Redesigning a minibinder for the tRNA-binding domain of mouse tyrosine--tRNA ligase

Our target is the tRNA-binding domain of mouse cytoplasmic tyrosine--tRNA ligase: IPSRLDIRVGKILSVEKHPDADSLYVEKIDVGEAEPRTVVSGLVQFVPKEELQDRLVVVLCNLKPQKMRGVDSQGMLLCASVEGVSRQVEPLDPPAGSAPGERVF

Our starting point is a minibinder of 88 residues: DIEKLIEESKKLFLELVKKKKNGIPLSENPAILKTRSGTYFALFQFSAYDEKEDEYKPGIYAFKIEDGELKLKSASIEFGDLSAFLNQ

Structure prediction before any mutation:
């Protein structure tokens, strides 16, 4: 059977700047599992960490963990990139009423 | 009309998947997601055969809904291309 992406709603429980990379956040994200996932994202230049804290986001959950500047990332935030006067990158919001751990599609 | 745009996106999605090596549509209907700034996207999953690695790989096509029109914003998405969706 062809492989399928496991894409879930997540809630960002904490956000800190990556200790060894200026452009990366390290997030702890509740995706409905027993423990939150550690996810590394390249959003420092685009989104203040205060806007990520407690935010519902869309997380790709079935990638092999990937070490990013010394931190294992257990998922990927889905974001939209928009060109214009200045480049914008924004996380996608899940559907209204979504809860952590729900499959998005 | 959002219903017409959804139907148009399904047709375009199927056409794009047909162009893939052994492309398989995995979504019947799109996920409609948005950014906090109010831009809407229709997202579909597919799978296609990657000859280089001799295996099927999943992908996403994303269509931006803007001014009552659909615009393809995502390139073909194999595992390696998902980071471009994040950082483009």
């Amino acid at each position: 059977i062809p492989s399928r992406l496991d894409i879930r709603v997540g809630k960002i429980l904490s956000v800190e700047k990556h200790p060894d990379a200026d452009s990366l956040y390290v997030e702890k994200i509740d995706v409905g599992e027993a423990e939150p996932r550690t996810v590394v994202s390249g959003l420092v230049q685009f989104v203040p960490k205060e806007e990520l804290q407690d935010r519902l986001v869309v997380v790709l959950c079935n990638l092999k963990p990937q070490k990013m500047r010394g931190v294992d990332s257990q998922g990927m935030l889905l974001c939209a990139s928009v060109e214009g006067v200045s480049r914008q990158v924004e996380p996608l919001d899940p559907p209204a009423g979504s809860a952590p751990g729900e499959r998005v599609f | 009309d959002i219903e017409k745009l959804i139907e148009e996106s399904k047709k375009l999605f199927l056409e794009l998947v047909k162009k893939k090596k052994n492309g398989i549509p995995l979504s019947e209907n799109p996920a409609i997601l948005k950014t906090r700034s109010g831009t809407y996207f229709a997202l579909f999953q597919f799978s296609a055969y990657d000859e280089k690695e001799d295996e099927y790989k999943p992908g996403i096509y994303a269509f931006k809904i803007e001014d009552g029109e659909l615009k393809l914003k995502s390139a073909s998405i194999e595992f390696g291309d998902l980071s471009a969706f994040l950082n483009q």

The site is a largely hydrophobic surface bordered by charges. Binder strands cover the target's L5, L92, P94, P95 and F105, while binder residues 34 to 37 meet its acidic E90 and D93. Near the binder's C-terminus, F85 rests on the target strand carrying L78 and C79.

Every structure and effect here is computed, with no experiment to confirm it. We make each mutant from the best design so far, the incumbent, and compare the two.

We begin with K57Y/G59Y, under which predicted affinity moves downward. Binder K57 only grazes target S3, and G59 has no steady partner. The tyrosines do little more, brushing target K64 and L5, and the binder shifts on the site. Two rings may be too bulky for this strand, though we cannot separate their effects. We keep the starting design.

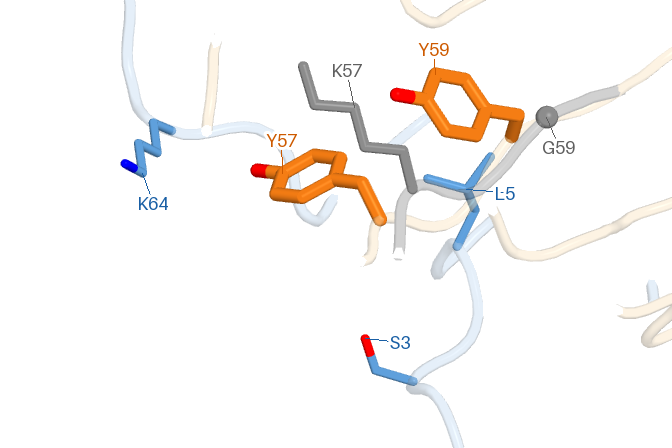
K57Y/G59Y beside target S3, L5 and K64, with old side chains in gray, new ones in orange and target residues in blue. Here and below, any dashes link polar atoms that lie close in one sampled model; some don't hold up in repeat predictions, and the text doesn't count them.

The prediction for F41V places it level with the incumbent. The binder's phenylalanine lies against target A80 and L92, whereas valine reaches only L92. The full ring seems dispensable, but valine offers no advantage and is not kept.

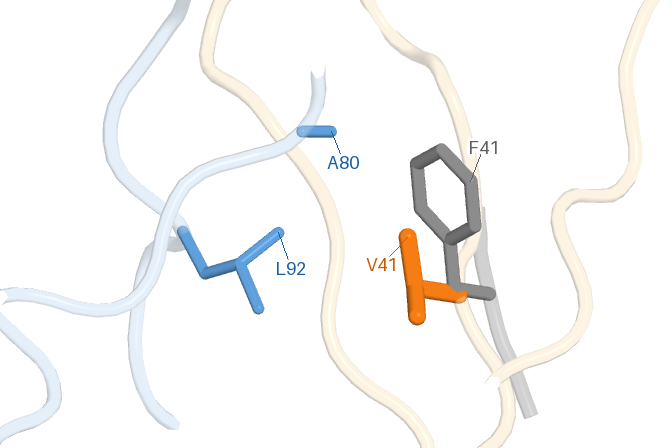
F41V with target A80 and L92.

The L43K mutant is predicted to engage the target about as strongly as the incumbent does. Leucine makes a hydrophobic contact with target F105, and lysine instead hydrogen bonds to that residue's backbone. One interaction may roughly pay for the other. Leucine stays.

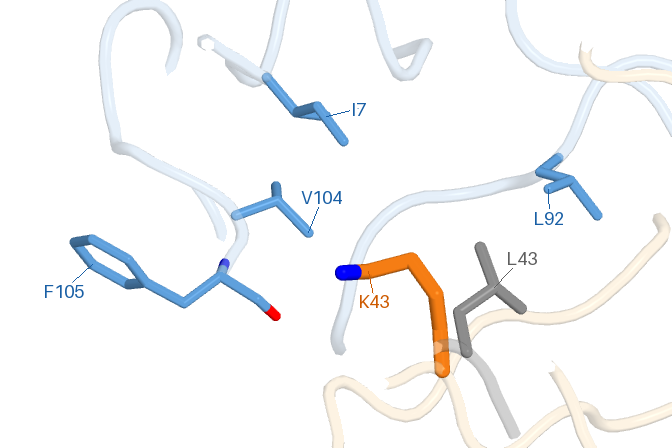
L43K among target I7, L92, V104 and F105.

Against the target, S37N makes for an essentially unchanged binder in the prediction. Serine hydrogen bonds to target E90 through both backbone and side chain. Asparagine does the same and adds some packing, so one small polar residue seems to stand in for another. We retain serine.

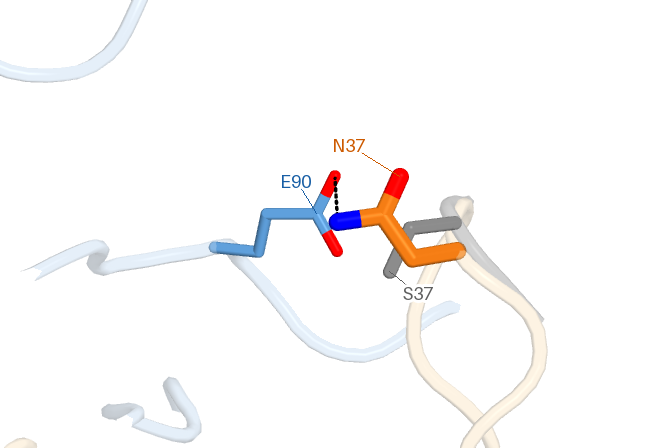
S37N beside target E90.

Relative to the incumbent, F85L is predicted to be neutral for binding. The phenylalanine rests on target L78 and C79, while leucine finds no lasting contact. New contacts elsewhere, including binder S83 against target M76, may offset the loss. The change is set aside.

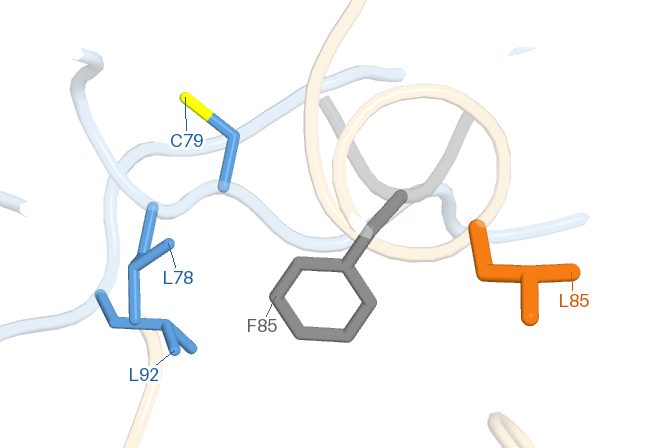
F85L with target L78, C79 and L92.

T35H/S37L is expected to leave complex formation unaffected. Both original residues contact target E90. Histidine reaches further, touching target A80, V82 and Q88 and hydrogen bonding to the backbones of A80 and Q88. Leucine, however, exchanges the hydrogen bonds to E90 for packing against Q88. Gains and losses plausibly cancel, and neither change is kept.

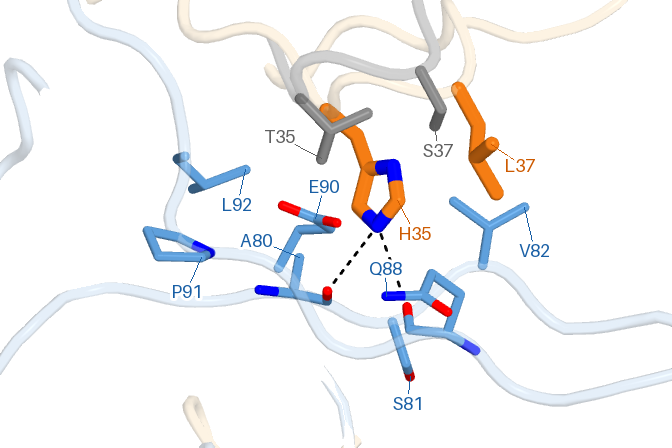
T35H/S37L with target residues including A80, V82, Q88 and E90.

Under P58Q, the binder's computed affinity falls. Proline sits against target S3, R4 and L5. Glutamine hydrogen bonds to the backbones of S3 and R4 but packs only against L5, and binder S47 loses target P2. The compact, rigid ring probably fits here better than a flexible polar chain, so proline remains.

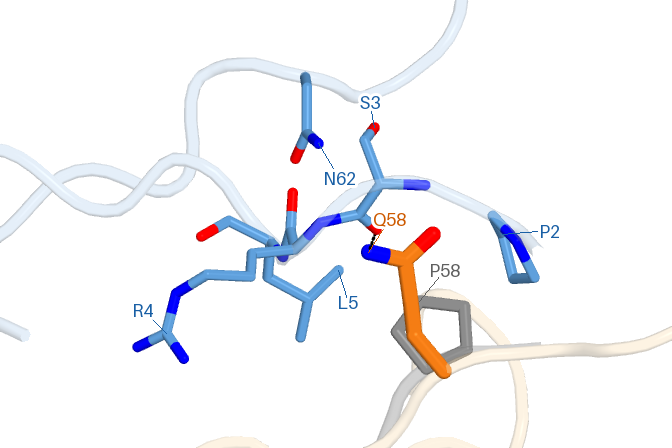
P58Q beside target P2, S3, R4, L5 and N62.

T35L/F85S comes out level with the incumbent in the calculation. At binder position 35, leucine keeps threonine's contact with target E90 and adds A80 and L92. At 85, serine gives up target L78 and C79. Hydrophobic contact gained in one place may balance that lost in another, and we pass over the pair.

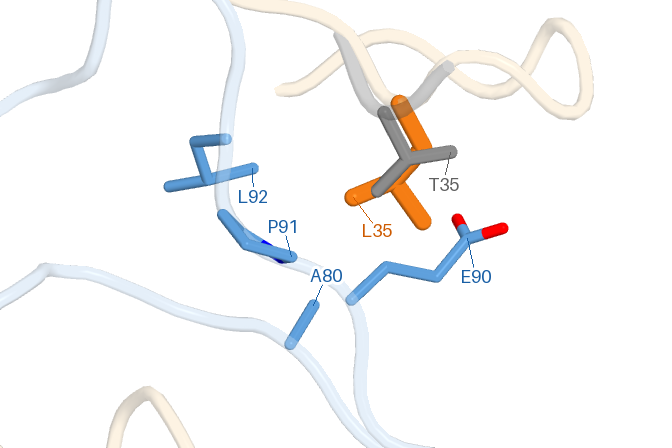
T35L with target A80, E90, P91 and L92.

The K34T mutant is modelled as holding the target about as firmly as the incumbent. Lysine makes both a salt bridge and a backbone-to-backbone hydrogen bond with target D93. Threonine keeps only the backbone bond, which suggests that the charge is dispensable. The starting design is still our incumbent.

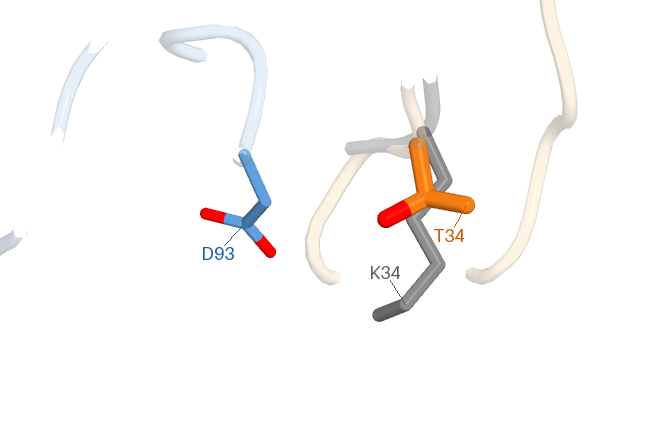
K34T beside target D93.

D81N makes for a slightly better binder, by prediction. Neither aspartate nor asparagine has a steady partner on the target at this point, so although a negative charge disappears, the contacts do not explain the gain. We carry D81N forward.

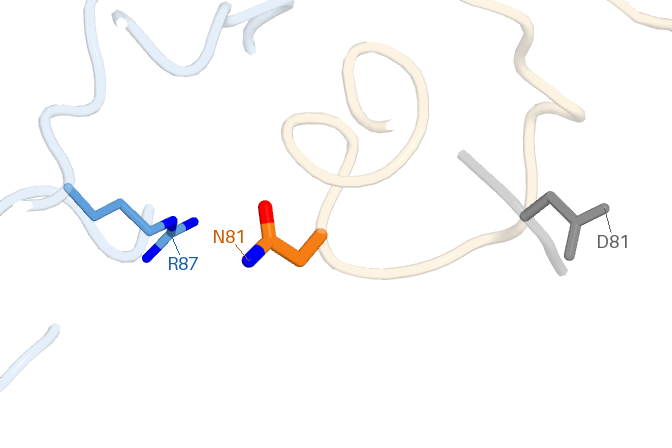
D81N near target R87, with the old binder laid onto the new pose.

Relative to this new incumbent, R36K is expected to be neutral for binding. Arginine forms a salt bridge with target E51 but also lies against the like-charged target R55. Lysine keeps the bridge and leaves R55. Relieving that apparent repulsion brings no net benefit, and arginine stays.

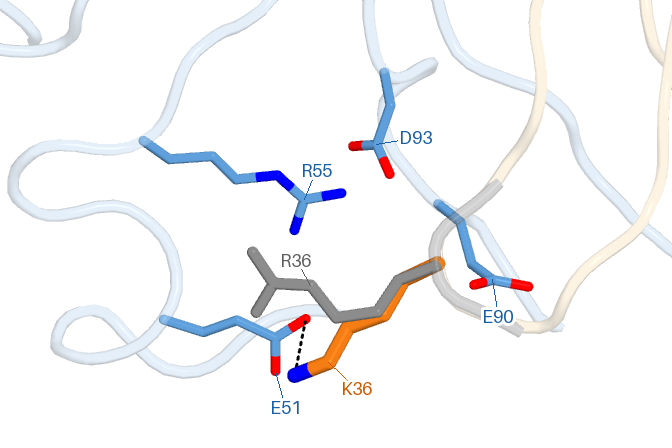
R36K among target E51, R55, E90 and D93.

F79N leaves predicted complex formation about where it is. Phenylalanine touches target L63, while asparagine has no regular contact. Elsewhere, binder Q45 and I60 gain interactions with target F105, which may compensate. The incumbent holds.

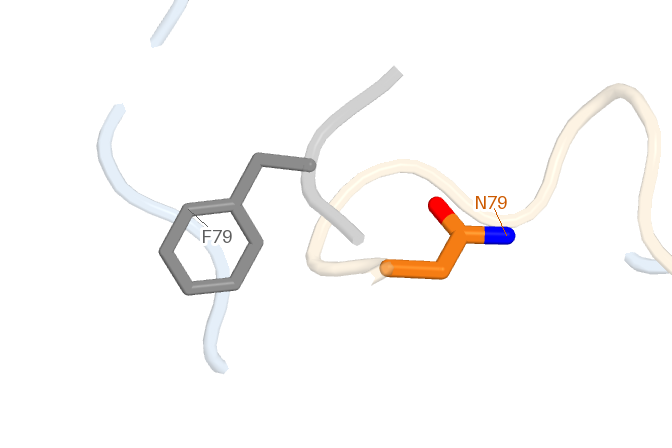
F79N, with the old binder laid onto the new pose and no target residue near enough to draw.

Under S83E, modelled affinity drops. Neither serine nor glutamate touches the target consistently, yet the binder repositions: its L26 loses a backbone hydrogen bond to target R4, and its F41 leaves target L92. The cost of the longer, charged side chain therefore looks indirect. We discard the change.

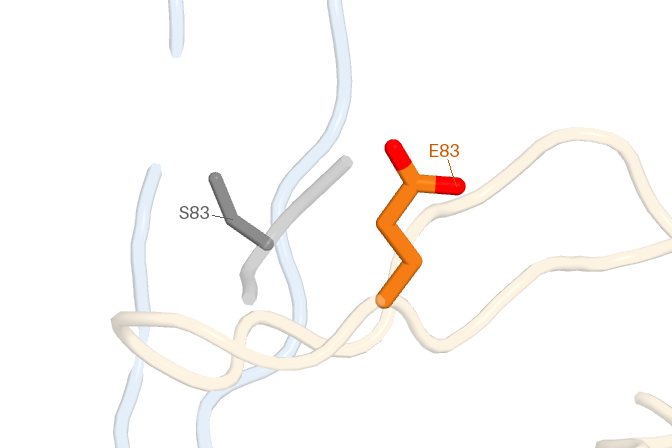
S83E, with the old binder superimposed on the new pose and no target residue within drawing range.

The prediction for F85S/L86I places it above the incumbent. Binder position 85 only skims the target before and after. At 86, leucine leans on target A80, whereas isoleucine makes backbone-to-backbone hydrogen bonds with target C79 and S81. Branching at the beta carbon favors an extended chain, which may help the binder's tail pair with this strand. Neither change is tested alone, and both go forward.

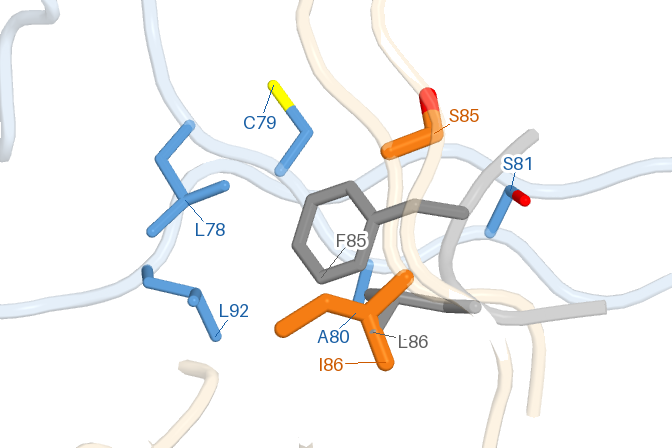
F85S/L86I with target L78, C79, A80, S81 and L92.

The T35L/L82I mutant is predicted to engage the target far less strongly than the incumbent. Binder L35 again adds target A80 and L92 to its contact with E90. Binder L82 nestles among target L24, V40, S41 and M68, but isoleucine lies against L78 and C79 instead. Since T35L is tolerated in an earlier pair, suspicion falls on L82I, without proof. Both are dropped.

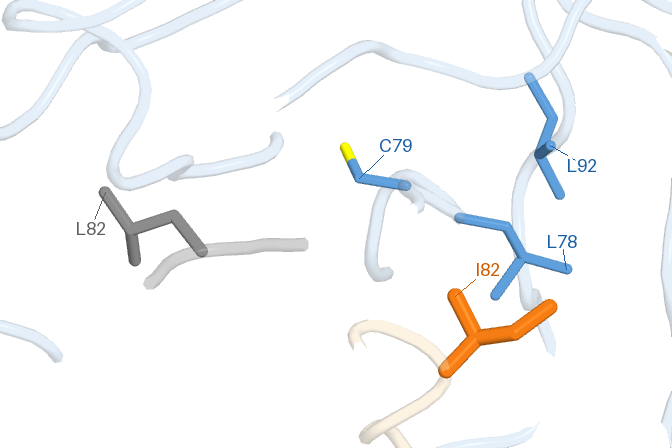
L82I near target L78, C79 and L92, with the old binder laid onto the new pose.

F79N, tried on the present incumbent, makes for a slightly better predicted binder. Phenylalanine now touches target Q66 and M76. Asparagine again has no stable partner, but binder A84 picks up M76, so removing the ring may let the tail settle. We keep the change, and note that its effect seems to depend on the surrounding sequence.

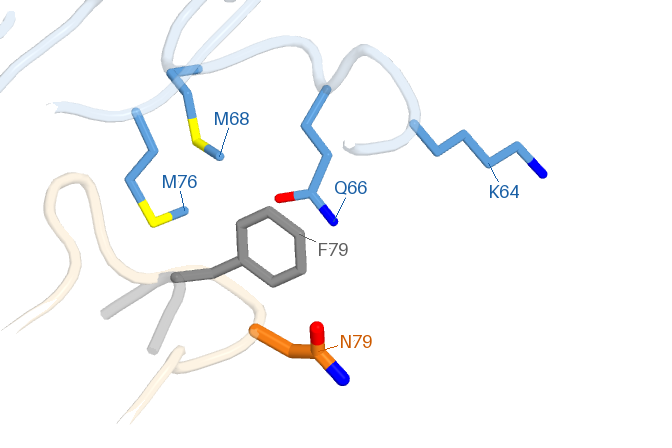
F79N with target K64, Q66, M68 and M76.

Q45R/I77V is predicted to be severely detrimental to binding. Binder Q45 hydrogen bonds to the backbone of target L5 and packs against L5 and F105. Arginine holds on to F105 but loses L5 and brings positive charge near target R4 and R103. Meanwhile, shortening binder I77 to valine keeps target L5 but loses L60 and L63. Repulsion and poorer packing could both contribute, and we reject the pair.

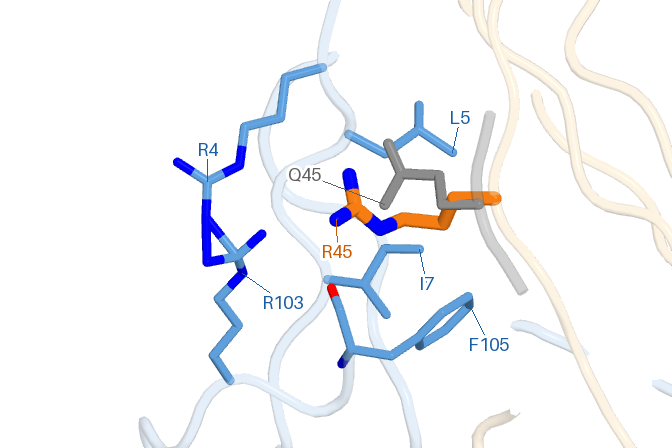
Q45R among target R4, L5, I7, R103 and F105.

K34T/A84I is expected to favor complex formation. Threonine again keeps the backbone bond to target D93 without the salt bridge. Binder A84 pairs its backbone with target L77 and C79, whereas I84 pairs with C79 and S81, so the tail slides along the strand. Binder N79 also gains a backbone bond with target G42, and binder E78 a salt bridge with target R87, albeit near target E83. The earlier neutral result for K34T points toward A84I, though in a different background. Both enter the incumbent.

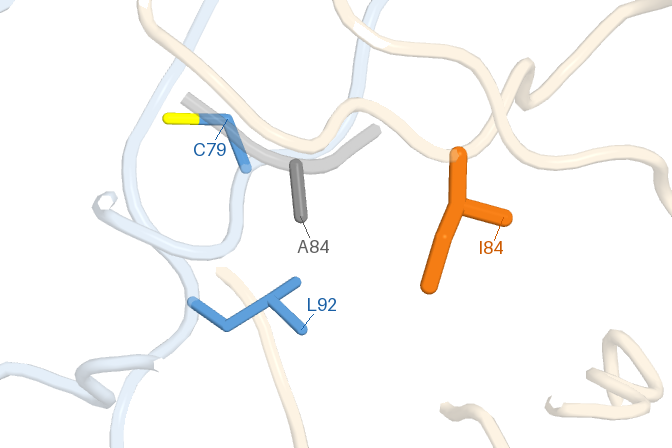
A84I near target C79 and L92, with the old binder superimposed on the new pose.

Under F41I, predicted affinity moves upward. Phenylalanine covers target A80 and L92, while isoleucine merely brushes L92, and binder S37 loses its hydrogen bonds to target E90. These contacts do not account for the improvement, and the similarly branched valine is neutral in the starting design. We adopt the change.

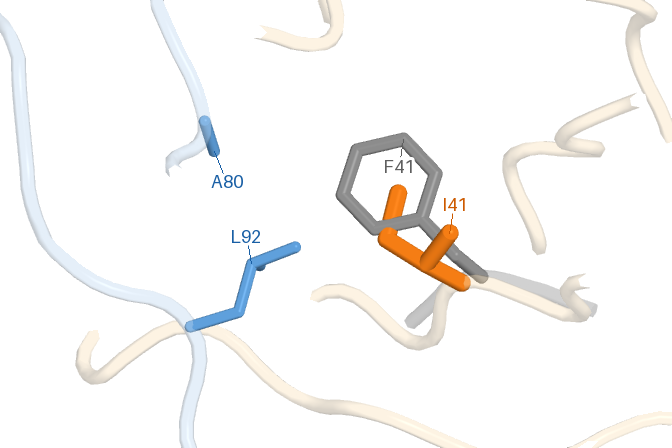
F41I with target A80 and L92.

The best design overall thus carries K34T/F41I/F79N/D81N/A84I/F85S/L86I. It is predicted to bind far better than the start, and its interface is modelled with confidence.

Here is its sequence: DIEKLIEESKKLFLELVKKKKNGIPLSENPAILTTRSGTYIALFQFSAYDEKEDEYKPGIYAFKIEDGELKLKSASIENGNLSISINQ

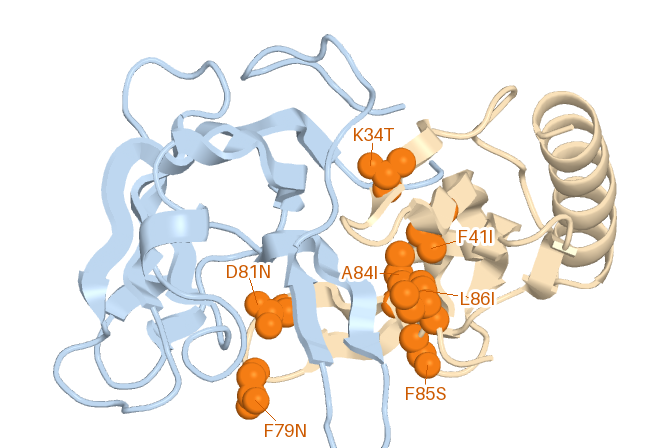
The whole final complex, with the target in pale blue, the binder in pale orange and side chains that differ from the start as orange spheres.

So what does this target want from a binder? The predictions favor a hydrophobic face with well-placed hydrogen bonds. Binder L33 covers target V58, L92, P94 and P95, binder L43 meets target F105, and binder I24 and L26 rest on target P2 and R4. Beside target L5, the favored residues are a compact proline at binder position 58 and an uncharged glutamine at 45. Binder positions 34 to 37 tolerate several side chains, with 34 bonding to target D93 through its backbone. At binder position 41, isoleucine is preferred to phenylalanine in the final setting.

The predictions also favor a tail that pairs with the target strand from L77 to S81. The best binder does this with leucine at 82 and isoleucines at 84 and 86, accompanied by serine at 85 and by asparagines at 79 and 81 that hydrogen bond to target G42.

They argue against glutamine at binder position 58, glutamate at 83, and paired tyrosines at 57 and 59. The largest predicted losses come from double changes, so those warnings are less certain: avoid positive charge at binder position 45, next to target R4 and R103, and be wary of shortening the binder's I77 or reshaping its L82.